# Fitting a nanobody to a Mop domain-containing protein

A proline set in a strand, with valines and leucines for company, marks this site on the target, a bacterial Mop domain-containing protein. The binder is a nanobody of 114 residues. Every structure and binding effect here is computed rather than measured.

Target sequence: MNISARNIWPGTVTHIETGAVNDVVSVKLRGGAVVTSVITKNSVQRLGLKEGSQAMVVIKASSVMLGLDIQPAKISARNVLPGTVKAIEPGVVNDVVTVDLAGGDLLCSVITANSVKRLDLAPGKLVVGIIKASEVMLATE

Starting nanobody: QVQLQESGGGLVQAGGSLRLSCAASGSDDTIAYMGWYRQAPGKQREFVAISILDKTSYAGSVKGRFTISRDNAKNTVYLQMNSLEPEDTAVYYCNVLYQNDFYWGQGTQVTVSA

Structure prediction before any mutation:
Amino acid sequence: MNISARNIWPGTVTHIETGAVNDVVSVKLRGGAVVTSVITKNSVQRLGLKEGSQAMVVIKASSVMLGLDIQPAKISARNVLPGTVKAIEPGVVNDVVTVDLAGGDLLCSVITANSVKRLDLAPGKLVVGIIKASEVMLATE
Amino acid sequence: QVQLQESGGGLVQAGGSLRLSCAASGSDDTIAYMGWYRQAPGKQREFVAISILDKTSYAGSVKGRFTISRDNAKNTVYLQMNSLEPEDTAVYYCNVLYQNDFYWGQGTQVTVSA
């Protein structure tokens, strides 16, 4: 699978909630985290997804927000993944933040250098990764 | 669904200690994110301590006095509160993040008398 996304996690489909146009697909990662994706019924059918299917969770690093001290009532994202900052790689405009998710998967987030400073991010800092379910792609290979 | 059962609150004199416990049931997996918040009368709920597996973080006001710990086999999180001050008086809430949802306990009252 040749794609530019920095977050590619293998997992198993555990649940598919069927809607009128879109389906909500739950994928359990090897480490136990559950990632929710909202994709069209056509995509579910074309990929042959059903409970028990092996699937790759595919997320662009720019689609990953990082949060600290999140008050649950103030966030509507379907995916809230706890972890610890592993590394911060400085860039010209943006920094690449790598997070060790609970359960062992690596999460990559691309955020501004100002956000890194404002959140006081450093290796060892406890964070949550926040991803909209509509920003989660699924692949079968 | 995860259910949380808190215990260990009560009345204590300033300088004293209490140990809070929170047991999570309804999950077969280890719950990675477990923590404590508190709310004093007339104030917003505020962060106290969090554990993400073996990693911990504390609010500045409690660092050095409070210790969070956990028993993964029982999905139970603890808060050891030492050197208690009247300003620590609040309802303490257990909080977990499990499968993208936050769960809260009903709270346990801690009252620190001068």

Numbering runs sequentially along each chain and follows no antibody scheme. The proline is the target's Pro82, met at the start by binder Tyr33, Ile52 and Leu97, one from each CDR loop. Each trial edits the incumbent, the best design so far, and is judged against it.

## The proline and its surroundings

True or false: Ile52Trp makes the nanobody a weaker binder? True, it is predicted to become far weaker. Ile52, in CDR2, rests against target Pro82 and Leu126, and with tryptophan there the nanobody finds no reliable placement. The indole ring is probably too bulky for the space.

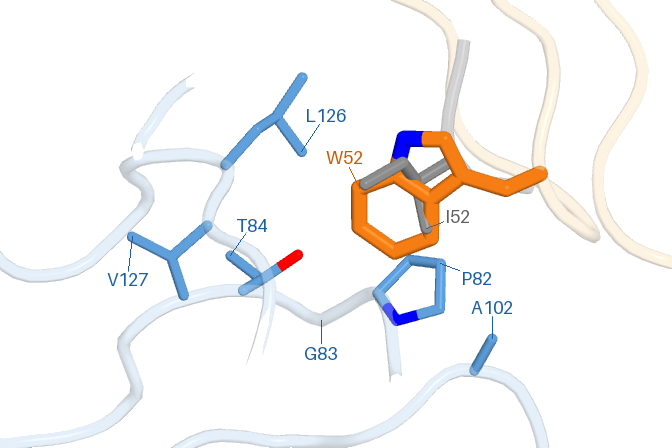
Ile52Trp, with the old side chain in gray, the new one in orange, and target residues including Pro82 and Leu126 in blue. The close-ups each come from a single predicted structure, whose polar contacts are dashed; the text counts only contacts that most of the models share.

Would you keep the Ala32Tyr + Tyr33Asn + Asn95Phe variant or drop it? Drop it; predicted binding suffers badly. In CDR1, Ala32 grazes target Ala102 and Tyr33 covers target Pro82 and Val128, while framework Asn95 just reaches target Pro72. The variant has no trustworthy pose, so either the lost ring or the added bulk could be responsible.

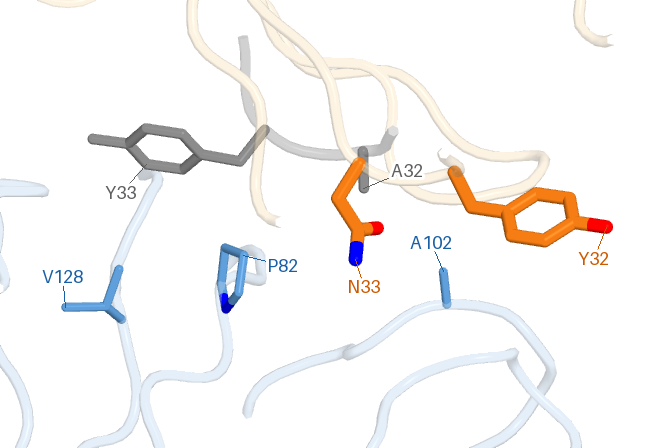
Ala32Tyr + Tyr33Asn beside target Pro82, Ala102 and Val128.

Could you tell me whether Asp29Phe improves affinity? No, computed affinity drops steeply. Asp29 in CDR1 forms a salt bridge with target Lys28, which an uncharged ring cannot reproduce. Losing that pairing may be why no convincing complex emerges.

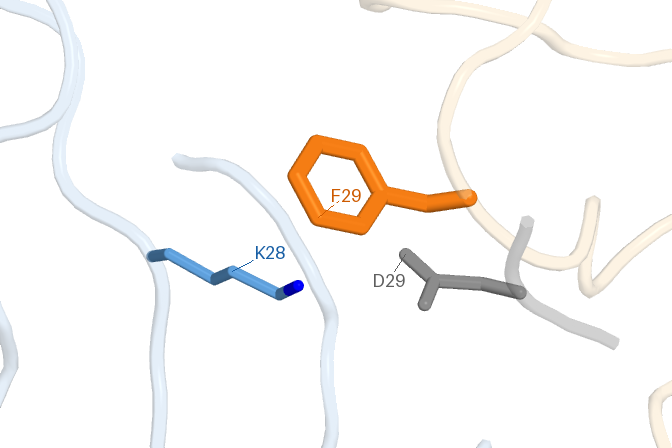
Asp29Phe beside target Lys28.

If Phe102Lys were the only difference from the incumbent, would binding remain the same? No, it would be expected to fall sharply. The binder's Phe102, in CDR3, lies against target Pro72 and Val80. Lysine leaves the pose uncertain, plausibly because it brings a charge to nonpolar surfaces that a flat ring covers well.

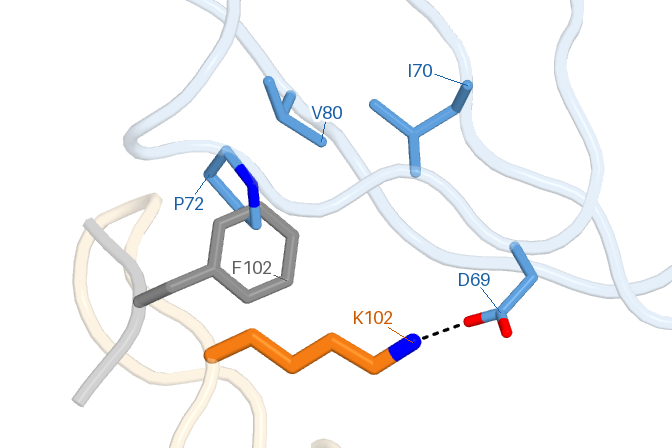
Phe102Lys among target Asp69, Ile70, Pro72 and Val80.

Is the Ala32Leu + Leu53Arg + Asn100Leu variant a stronger binder? No, it is modelled as a much weaker one. Binder Ala32 and CDR2's Leu53 both lie by target Ala102, while CDR3's Asn100 hydrogen-bonds to the backbone of target Val34, Arg78 and Val80. No dependable pose survives. A leucine side chain cannot make those bonds, so Asn100Leu is a suspect, though this trial does not isolate it.

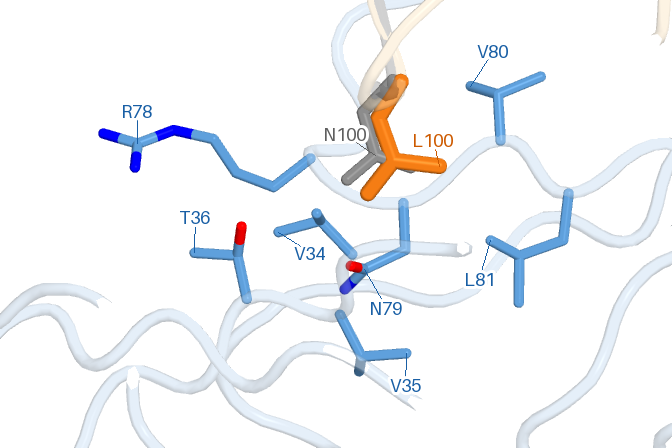
Asn100Leu, laid onto the incumbent's pose, near target Val34, Arg78, Asn79 and Val80.

True or false: Ile52Ala weakens binding? True, and by a wide predicted margin. A methyl group is probably too short to replace isoleucine against target Pro82 and Leu126, and the binder no longer docks convincingly. Taken with the tryptophan result, this suggests a space that needs a medium-sized side chain.

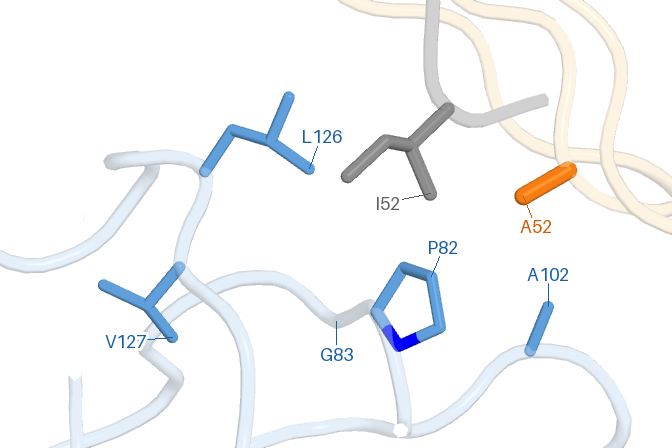
Ile52Ala near target Pro82, Gly83 and Leu126.

## The target's loops and exposed backbone

Would you keep Ala32Ser or drop it? Either way; predicted binding hardly shifts, and the incumbent stays. Alanine brushes target Ala102, and serine brushes both Ala102 and Pro82. The small hydroxyl appears to be tolerated without contributing much.

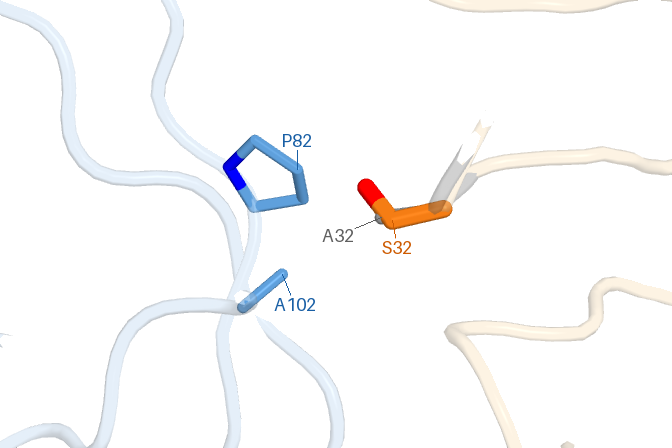
Ala32Ser beside target Pro82 and Ala102.

Can you say whether Ala32Glu improves affinity for this target? No, modelled affinity drops a long way. Alanine's light touch on target Ala102 gives way to a complex with no settled arrangement. Glutamate may be paying to bury its charge against a surface that offers nothing in return.

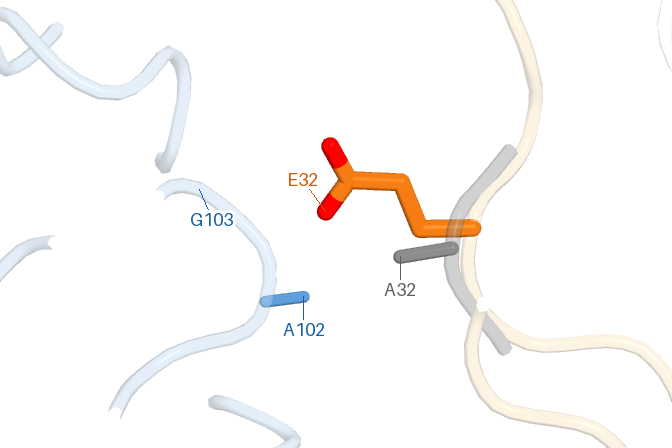
Ala32Glu beside target Ala102 and Gly103.

If Asn100Thr were the only change, would binding hold steady? No, the prediction is a large decrease. Besides bonding to the target backbone, the binder's Asn100 nestles against target Arg78 and Asn79, and with threonine the pose becomes unreliable. Polarity alone seems insufficient: a short, branched alcohol lacks the reach and geometry of asparagine's amide.

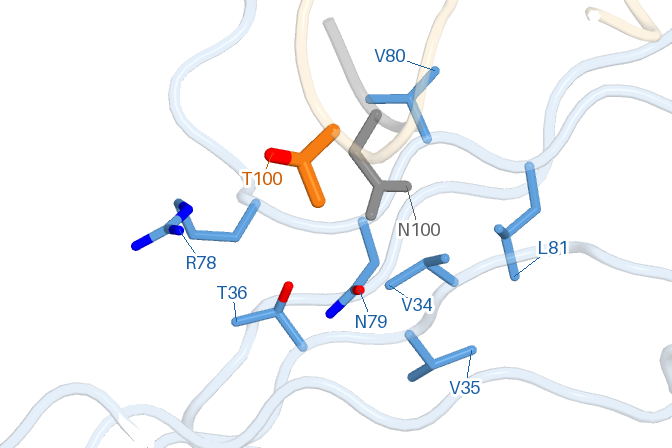
Asn100Thr near target Val34, Arg78, Asn79 and Val80.

Is the Ala32Leu + Tyr33Arg + Phe102Tyr variant a stronger binder? Yes, it is predicted to be stronger, and all three edits pass into a new incumbent. Leu32 presses on target Ala33 and Ala102, where alanine only skimmed the latter. Arg33 gives up tyrosine's contact with target Val128 but stays on Pro82, and it engages target Asp69 through a salt bridge and a backbone hydrogen bond. Binder Tyr102 keeps target Pro72, leaves Val80 and also hydrogen-bonds to Asp69.

Elsewhere, framework Tyr37 settles against target Ile70 and Pro72, bonding to the Ile70 backbone, while binder Lys55 and Gln99 lose touch with target Leu126 and Val34, respectively. Giving the acidic Asp69 polar partners is a reasonable explanation, but no single edit can claim the gain.

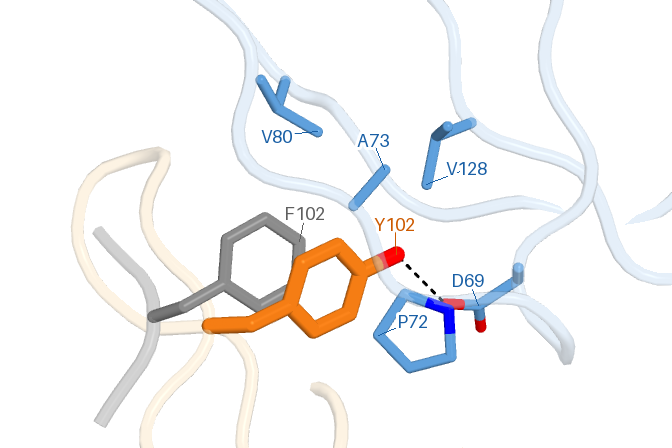
Phe102Tyr among target Asp69, Pro72 and Val80.

## The flanks of the interface

True or false: Tyr98His makes this a weaker binder? False, it is computed to be stronger and becomes the incumbent. Neither side chain at this CDR3 position makes a lasting contact with the target, although neighbouring Gln99 regains target Val34. Histidine may subtly reshape the loop, but its own contacts offer no explanation.

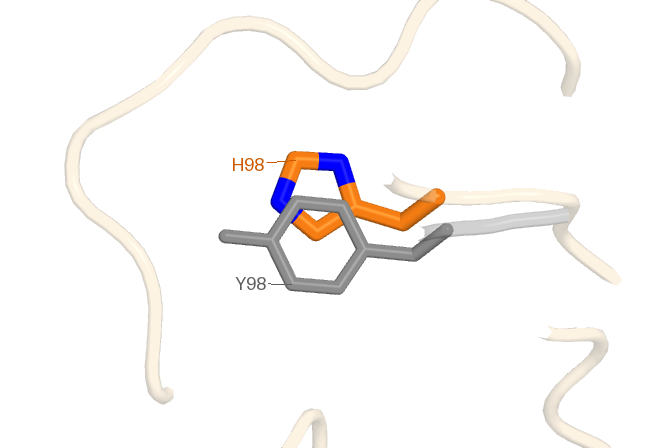
Tyr98His, with no target residue near enough to be drawn.

Would you keep Ser57Leu or drop it? Drop it; modelled binding suffers greatly. Ser57 in CDR2 sits against target Leu126, whereas Leu57 meets target Pro123, with the nanobody in a different pose. The larger side chain may not fit the earlier arrangement, even beside a hydrophobic partner.

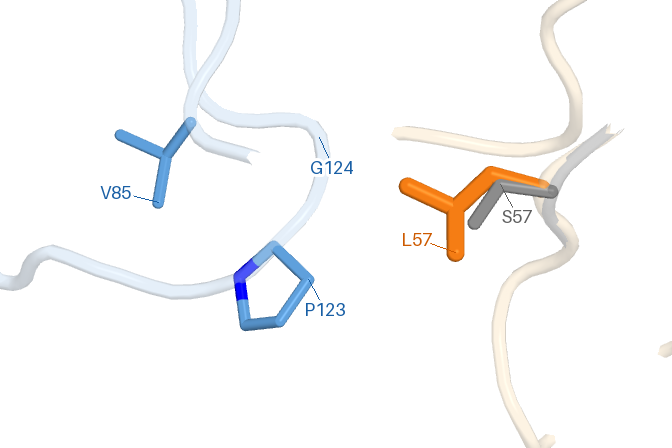
Ser57Leu, with the earlier binder laid onto the variant's pose, near target Val85, Pro123 and Gly124.

## The strand surface and the loop beside it

Would you tell me whether Leu32Asp + Arg33Leu + Ile52Tyr improves affinity? No, expected affinity plunges. In the incumbent, Leu32 covers target Ala33 and Ala102, Arg33 pairs with target Asp69, and Ile52 fits against target Pro82, Gly83, Ala102 and Leu126. The variant cannot be placed with confidence. It puts a charge by the alanines, removes the salt bridge and adds a ring by the proline, and any of these could hurt.

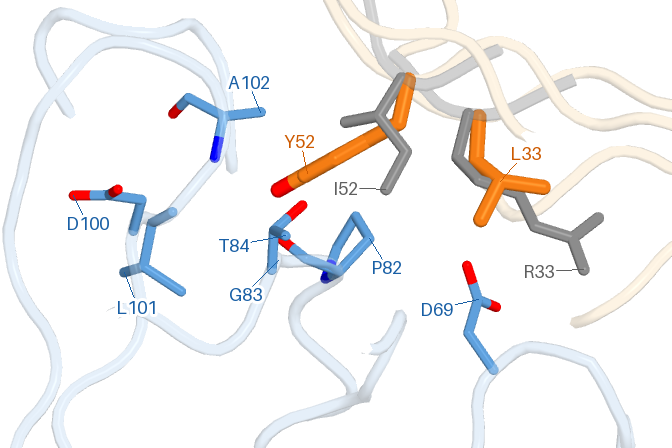
Arg33Leu + Ile52Tyr, laid onto the incumbent's pose, near target Asp69, Pro82, Gly83 and Ala102.

If Thr30Ile + Ile52Leu were the only difference from the incumbent, would binding remain the same? No, it is predicted to increase, so both edits carry forward. Position 30 in CDR1 has no consistent target contact before or after. Leu52 retains target Pro82, Gly83 and Leu126 and lets go of Ala102. Leucine offers the same volume with different branching and may sit more comfortably, but the contacts do not show which edit helps.

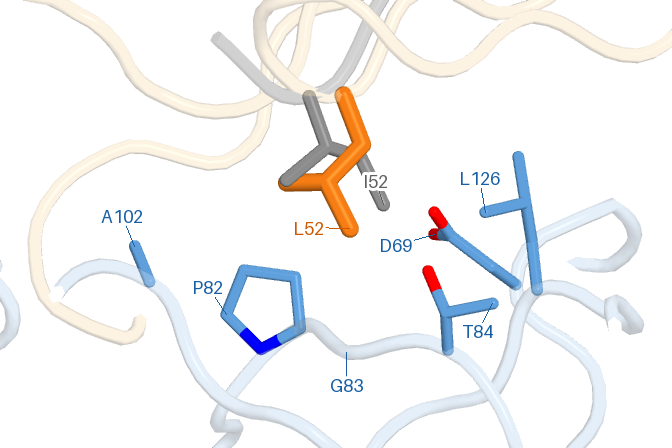
Ile52Leu among target Pro82, Gly83, Ala102 and Leu126.

Is the Leu53Arg variant a stronger binder? No, it is expected to bind about as well, and the incumbent keeps its leucine. Leu53 only skims target Ala102, whereas arginine hydrogen-bonds to that residue's backbone. Meanwhile binder Leu32 slips off target Ala33, so gain and loss may cancel.

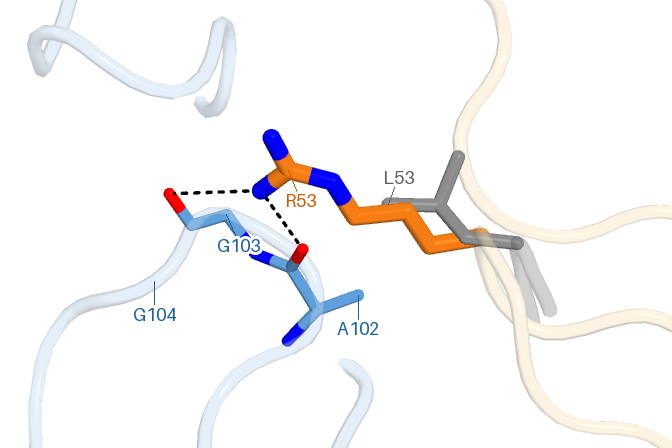
Leu53Arg beside target Ala102, Gly103 and Gly104.

True or false: Leu97Lys weakens the binder? True, computed binding becomes far weaker. Leu97 in CDR3 lies on target Val80 and Pro82, and lysine yields no credible pose. Its charged tip would probably have to shed water against these nonpolar residues, a costly exchange.

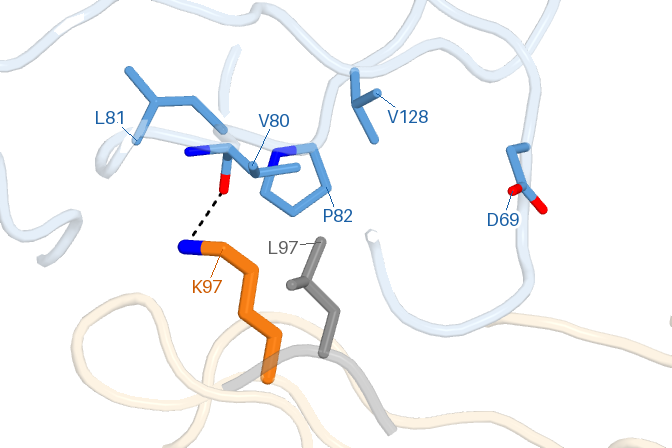
Leu97Lys near target Val80, Pro82 and Val128.

## The interface as a whole

The best design is the one from the Thr30Ile + Ile52Leu trial. In all it carries Thr30Ile + Ala32Leu + Tyr33Arg + Ile52Leu + Tyr98His + Phe102Tyr, and it is predicted to bind far better than the starting nanobody, with a confidently modelled interface.

Final sequence: QVQLQESGGGLVQAGGSLRLSCAASGSDDIILRMGWYRQAPGKQREFVAISLLDKTSYAGSVKGRFTISRDNAKNTVYLQMNSLEPEDTAVYYCNVLHQNDYYWGQGTQVTVSA

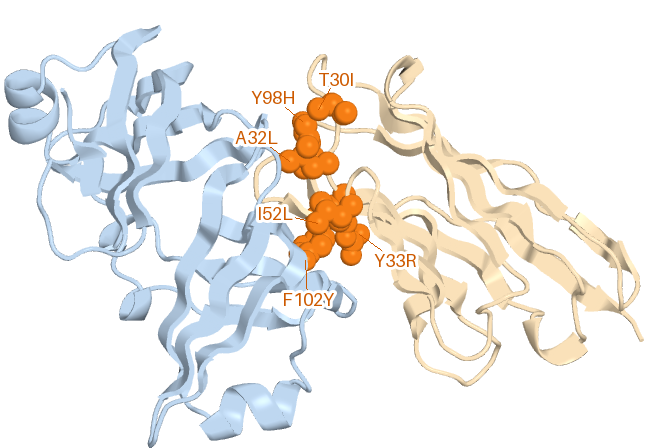
The whole final complex, with the target in pale blue, the binder in pale orange and the side chains that differ from the start as orange spheres.

The predictions favor medium-sized aliphatic side chains around target Pro82, with binder Leu52 reaching toward target Leu126 and binder Leu97 toward target Val80. They favor an aromatic ring at binder position 102, which joins framework Tyr37 and Trp104 on target Pro72. Leucine at binder position 32 and arginine at 33 appear to suit the target's alanines and Asp69, respectively, though their support comes from a combined edit.

Among polar contacts, the predictions favor keeping binder Asp29 opposite target Lys28 and the amide of binder Asn100 against the target backbone. They also prefer histidine to tyrosine at binder position 98, apparently for an indirect reason.

On the binder, they argue against lysine at 97 or 102, glutamate at 32, a very large or very small residue at 52, and leucine in place of Ser57. The favored design covers the nonpolar strands with side chains of fitting size and brings charges to the interface where the target offers a partner.